Engineer: The target is a hydrogenase maturation protease from Eubacteriales: MIRIIGIGNRVMGDDGVALKVLEEIQDKIKLINEDIEIIIGETDFIYCLNKINDNDFIIIVDSTCFDLKPGKVTLLSFEQARQYLNRPASQHQFSLVNIITAYRKSIKGCIIGIEVFNLDFGLNLSNVLISRFDEICNKVLNNIKNILENIEAGEYNA

The starting design is a 64-residue minibinder: SRLLRRLYSAFDRLRRKHDRSPDDVVFANVFAELEGNAVYVRIEVYRIIPGGVQGLEVVNIILR

Folding the sequences together gives this model.
Amino acid sequence: MIRIIGIGNRVMGDDGVALKVLEEIQDKIKLINEDIEIIIGETDFIYCLNKINDNDFIIIVDSTCFDLKPGKVTLLSFEQARQYLNRPASQHQFSLVNIITAYRKSIKGCIIGIEVFNLDFGLNLSNVLISRFDEICNKVLNNIKNILENIEAGEYNA
Amino acid sequence: SRLLRRLYSAFDRLRRKHDRSPDDVVFANVFAELEGNAVYVRIEVYRIIPGGVQGLEVVNIILR
């Protein structure tokens, strides 16, 4: 089964961006494939683990701190994401990949990362991400569409 | 920014405290709530073990 998991903390500014994007586009995702489960996990990784089954394909949507242009959308494999686990600023952002692969070894997936501008405490996105929000939503949705096409073509089998 | 620094310091201490084995996968659930002028943070630390997840520690922090 394909599951899309949103990760982030709503009270840490742009760290909530993945959650807001998924909330905005979830109906569009369901129109593409009604069997996709969308999980707004926030930072409750135990909740996320309890929803995941063996042989699932997992798409994680999360924020990143890669010193890229704020709002940049990056597609990463689980292997690429694990290379960032030793970085202090991004450690919690990719720990779900490490948790999943340690918990259920048969799970495949990828990460859609959204570059932040500001992580200070607050409920609102930065003005930079607000101004780019529609663009970010479209890029995330297009990445999801491409991932689904690759799964249907069997490109994630190896 | 000062409150975020204190939160990251708490994460770093918890990571060092429990990350004593390179074979361990240790992670944290973080719950935060804004109420008035304070941020109430609950950190639940876990370890992946064969067949499940082991709880290690719960820390509650008030950031003002």

Where do they meet?

Analyst: The binder's helix lies against target loops carrying Met12 and Phe121. Its three strands run past the target's Thr43 and Asp44 to a nonpolar helical surface that includes Phe45, Ile46, Ile99, Ala102 and Tyr103. All structures and binding effects here are computational predictions, not measurements.

Engineer: What happens with phenylalanine in place of Ile48, which sits on the binder's second strand against the target's Ala102 and Tyr103?

Analyst: That mutant is expected to be a weaker binder than the start. It has no reliable pose, so the new contacts are unknown, but the ring may be too bulky for the space.

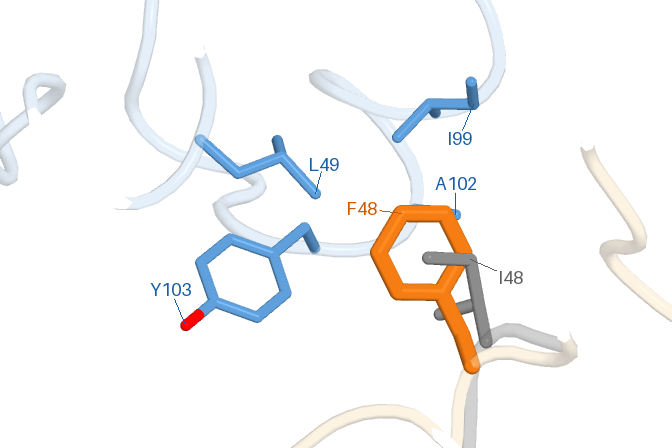
Phenylalanine (orange) in place of Ile48 (gray), overlaid on the earlier design's pose, with target Leu49, Ile99, Ala102 and Tyr103 in blue. Each close-up shows one of several predicted models, with close polar atoms joined by dashes; the discussion ignores those that don't recur across predictions.

Engineer: Val25, in a binder loop, also rests on the target's Ala102. What about tryptophan in its place?

Analyst: A weaker binder is expected, and its placement on the target is uncertain. The large indole may fit poorly where a compact side chain sat.

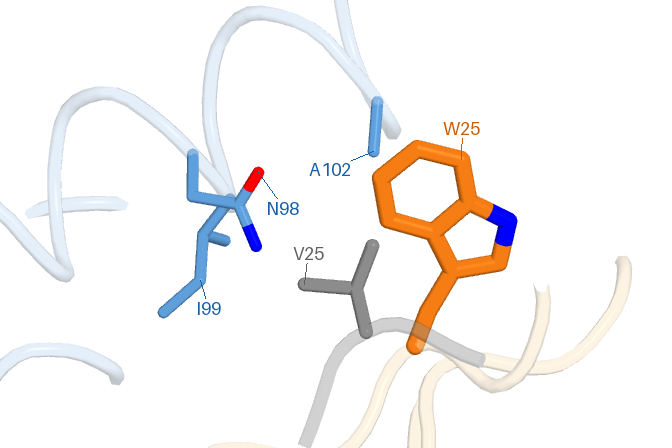
Tryptophan in place of Val25, near target Asn98, Ile99 and Ala102.

Engineer: And glutamine in place of Val25, at that same contact?

Analyst: This too is expected to be a weaker binder, so the start remains the running best. No dependable pose emerges. Both replacements are longer than valine and carry a polar group, which suggests a preference for something small and nonpolar.

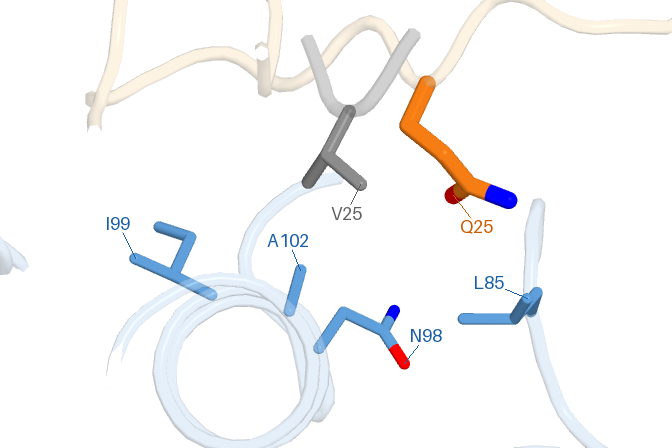
Glutamine in place of Val25, near target Leu85, Asn98, Ile99 and Ala102.

Engineer: On the binder's helix, Leu4 touches the target's Met12, Leu119 and Phe121. How does valine in its place fare?

Analyst: The mutant is expected to be a stronger binder and becomes the running best. Valine keeps the target's Met12 and Phe121 and trades Leu119 for Asp120. A shorter side chain may let the helix settle more comfortably against these loops.

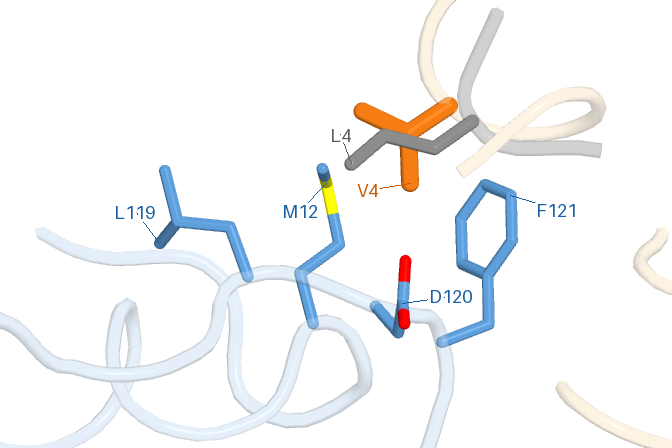
Valine in place of Leu4, with target Met12, Leu119, Asp120 and Phe121.

Engineer: What about alanine in place of Gly55, on the binder's third strand, which has no lasting target contact?

Analyst: It is expected to be about as strong a binder as the running best, and the swap is not kept. Alanine makes no lasting contact either, so its methyl probably adds nothing to the interface.

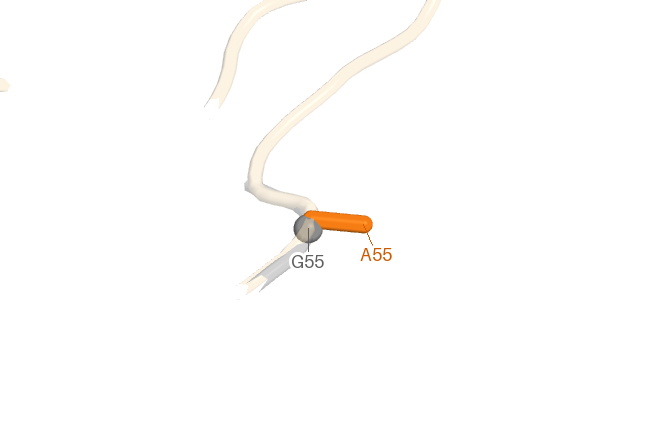
Alanine in place of Gly55, with no target residue close enough to show.

Engineer: Ala28, on the binder's first strand, only grazes the target's Thr43 and Phe45. What does glutamate in its place do?

Analyst: A far weaker binder is expected, with no trustworthy pose. Light contact need not mean spare room: a long, charged side chain may crowd the interface or lose its surrounding water without finding a partner.

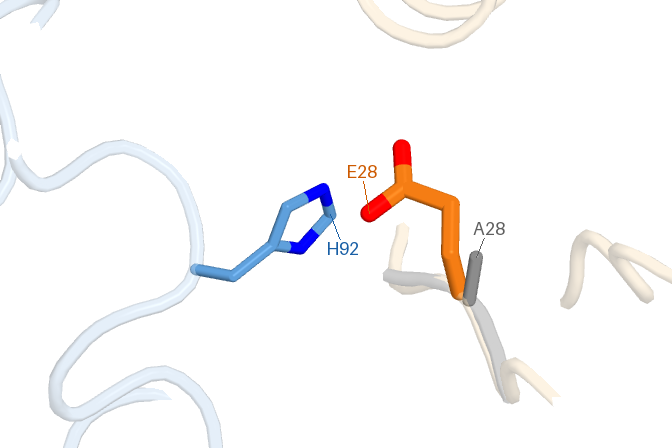
Glutamate in place of Ala28, with target His92.

Engineer: Its neighbour Phe27 lies against the target's Phe45, Ile46 and Ile99. What about aspartate in place of Phe27?

Analyst: That mutant is expected to be a much weaker binder. It cannot be placed with confidence, but the likely cost is losing a broad nonpolar ring and offering a charge to a hydrophobic patch.

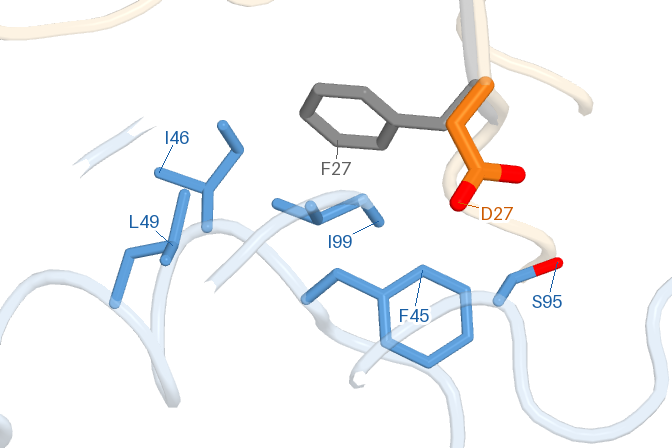
Aspartate in place of Phe27, overlaid on the earlier design's pose, with target Phe45, Ile46, Leu49, Ser95 and Ile99.

Engineer: And valine in place of Phe11, which brushes the target's Gln91 from the binder's helix?

Analyst: This is expected to be a stronger binder, and the swap joins Val4 in the running best. The new valine has no steady target contact, while the binder's Val53 now packs against the target's Tyr103. The local contacts don't explain the gain, though removing a bulky ring might ease the overall fit.

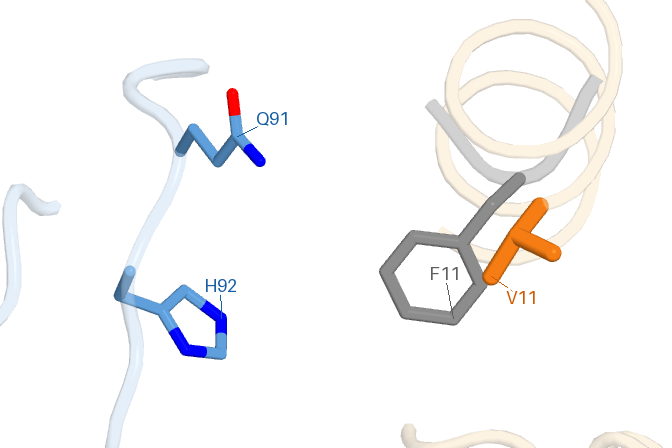
Valine in place of Phe11, near target Gln91 and His92.

Engineer: Leu34, on the binder's first strand, nestles against the target's Val11, Phe121, Gly122 and Leu123. What happens with tyrosine in its place?

Analyst: The mutant is expected to be a weaker binder, so leucine stays. Tyrosine keeps those contacts and adds hydrogen bonds to the target backbone at Phe121 and Gly122. These may not repay the cost of accommodating the ring and stripping water from its hydroxyl.

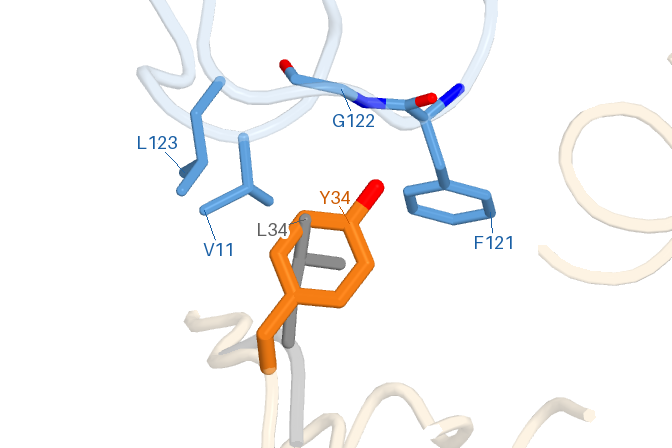
Tyrosine in place of Leu34, with target Val11, Phe121, Gly122 and Leu123.

Engineer: On the same strand, what about tyrosine in place of Phe31, which leans on the target's Asp44?

Analyst: Here a weaker binder is expected. The ring still touches Asp44, and the hydroxyl forms a hydrogen bond to it. The binder's Asn29 already bonds to that aspartate in the starting design, so another donor may bring little while displacing water.

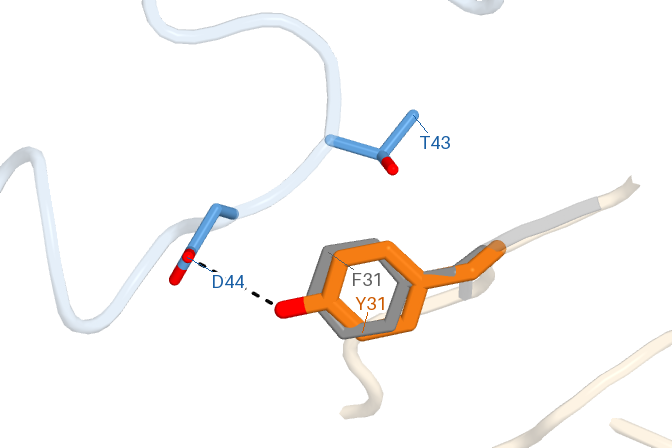
Tyrosine in place of Phe31, with target Thr43 and Asp44.

Engineer: Asp23 sits in a binder loop with no consistent target contact. How does tryptophan in its place compare?

Analyst: It is expected to be a similarly strong binder, and the running best stands. The tryptophan finds no steady partner, which probably explains the lack of effect. The binder's Ser1 gains packing against the target's Asp120, without evident benefit.

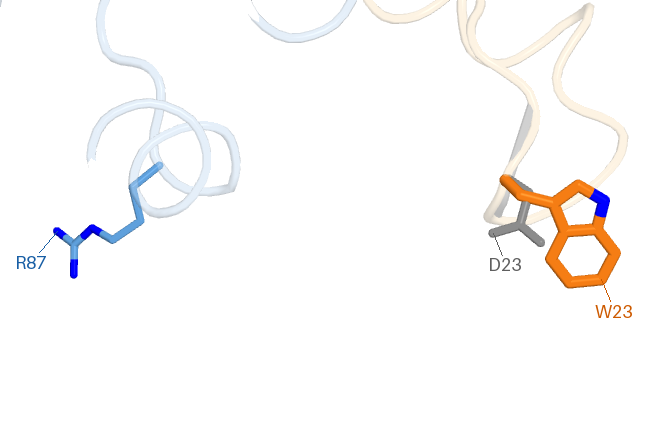
Tryptophan in place of Asp23, with target Arg87.

Engineer: Consider two swaps together: asparagine in place of Tyr8 and tyrosine in place of Gly52. Tyr8, on the binder's helix, contacts the target's Met12 and Gln91, while Gly52, on its third strand, skims the target's Tyr103.

Analyst: The pair is expected to give a binder of about unchanged strength, and neither is kept. Asn8 touches and hydrogen-bonds to Gln91 but loses Met12, and Tyr52 still only skims Tyr103. The binder's Ile48 and Pro50 gain contact with the target's Ile99 and Arg104, respectively, and its Gly51 forms a backbone-to-backbone hydrogen bond with Tyr103. Gains and losses may cancel, but the swaps cannot be judged separately.

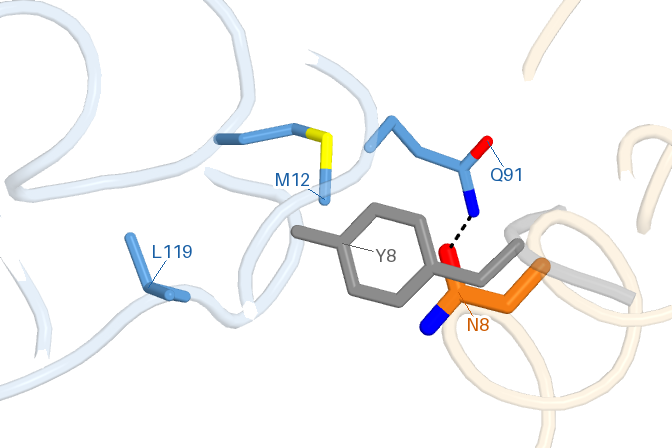
Asparagine in place of Tyr8, with target Met12, Gln91 and Leu119.

Engineer: What about tryptophan in place of Pro22 with leucine in place of Val53? Pro22, in a binder loop, has no regular target contact, and Val53, on the third strand, meets the target's Ile46 and Tyr103.

Analyst: That mutant is expected to be a far weaker binder. Trp22 finds no stable contact, and Leu53 keeps Ile46 but loses Tyr103. The binder's Leu34 also loses the target's Phe121, although its Ile48 gains the target's Ile99. Leucine may shift the sheet, or losing proline may loosen the loop; neither swap can be singled out.

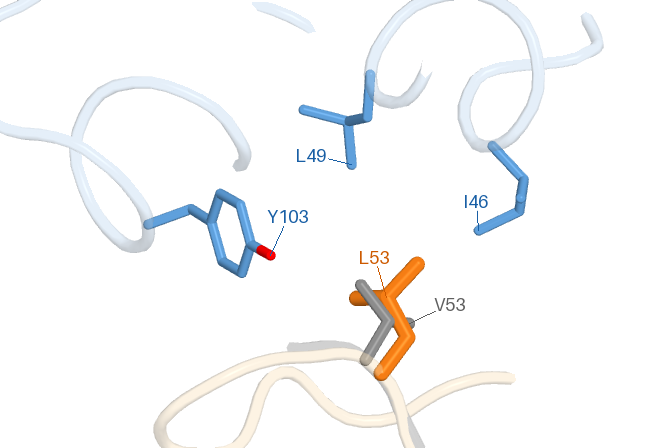
Leucine in place of Val53, with target Ile46, Leu49 and Tyr103.

Engineer: And valine in place of the binder's Ile48, against the target's Ala102 and Tyr103?

Analyst: Neither a stronger nor a weaker binder is expected, so isoleucine stays. Valine holds both contacts, though the binder's Val53 loses Tyr103. Set beside the phenylalanine mutant, this suggests that position 48 suits compact, branched side chains.

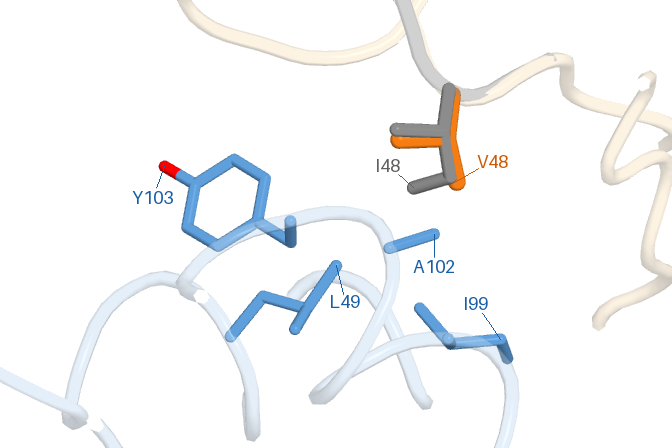
Valine in place of Ile48, with target Leu49, Ile99, Ala102 and Tyr103.

Engineer: What does glutamine in place of Phe27 do, where the binder's ring covers the target's Phe45, Ile46 and Ile99?

Analyst: It is expected to make a much weaker binder. Glutamine keeps Ile99 and hydrogen-bonds to the target's Ser95, and the binder's Ile48 also reaches Ile99, but position 27 loses Phase45 and Ile46. Since neutral glutamine and charged aspartate both fare badly, lost hydrophobic cover is the likely common cause.

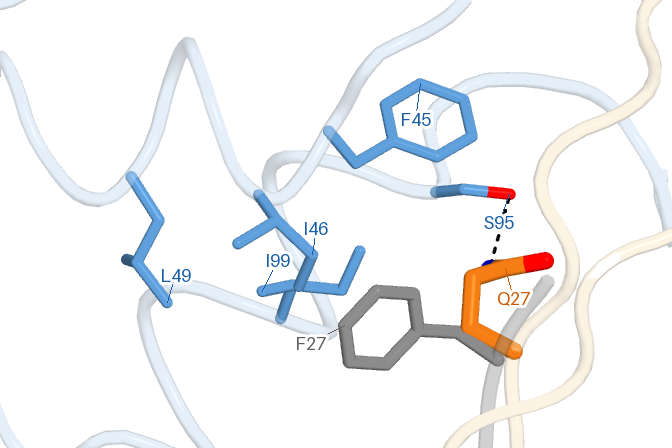
Glutamine in place of Phe27, with target Phe45, Ile46, Leu49, Ser95 and Ile99.

Engineer: On the binder's helix, what about tryptophan in place of Tyr8 with isoleucine in place of Arg15? Tyr8 touches the target's Met12 and Gln91, and Arg15 has no steady target partner.

Analyst: This mutant is expected to be a stronger binder, and both swaps are kept. Trp8 lies against the target's Met12 and His92, the binder's Leu7 gains Met12, and Ile15 makes no lasting contact. The broader ring plausibly improves packing around the methionine, but no mutant isolates either swap, so the credit belongs to the pair.

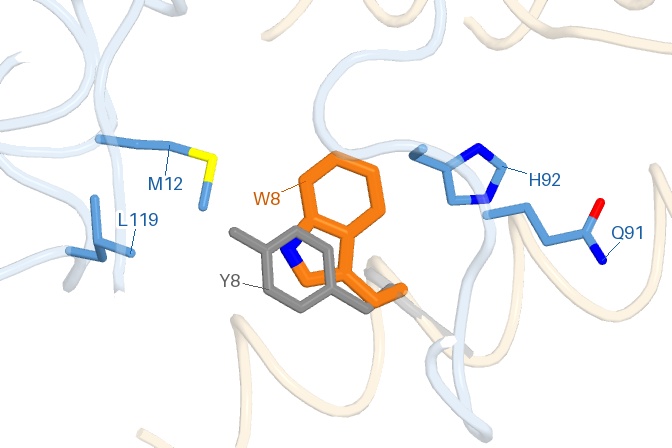
Tryptophan in place of Tyr8, with target Met12, Gln91, His92 and Leu119.

Engineer: Which design ranks best overall?

Analyst: The one carrying Val4, Trp8, Val11 and Ile15, which is expected to be a far stronger binder than the start and has a confidently predicted interface: SRLVRRLWSAVDRLIRKHDRSPDDVVFANVFAELEGNAVYVRIEVYRIIPGGVQGLEVVNIILR

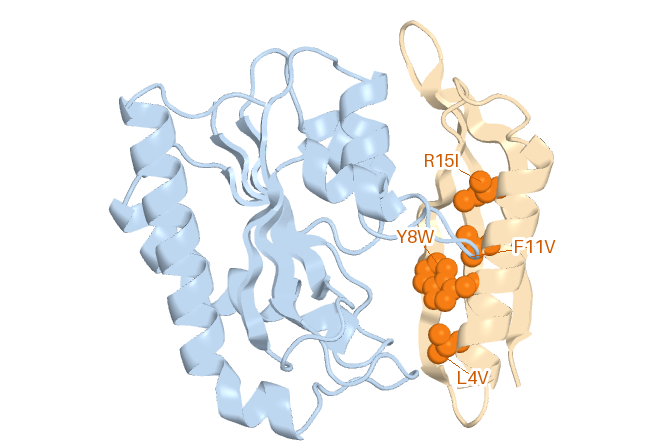
The final complex, with the target pale blue, the binder pale orange and side chains that differ from the start as orange spheres.

Engineer: So what does this target want from a binder?

Analyst: The predictions favor nonpolar cover on two patches. On the target's helical surface, that means the binder's Phe27 ring over Phe45, Ile46 and Ile99, supported by the binder's Tyr46 and compact, branched side chains at 25, 48 and probably 53. Around the target's Met12 and Phe121, they favor valine at binder position 4, leucine at 34, and tryptophan at 8 paired with isoleucine at 15, with valine preferred over phenylalanine at 11. Between the patches, the binder's Asn29 and Val30 backbone hydrogen-bond to the target's Asp44 and Thr43, respectively, beside the binder's Phe31.

They disfavor polar replacements at binder position 27, glutamate at 28, larger side chains at 25 or 48, and tryptophan at 22 combined with leucine at 53. Tyrosine at 31 or 34 is also disfavored: at both positions, added hydrogen bonds come with weaker predicted binding.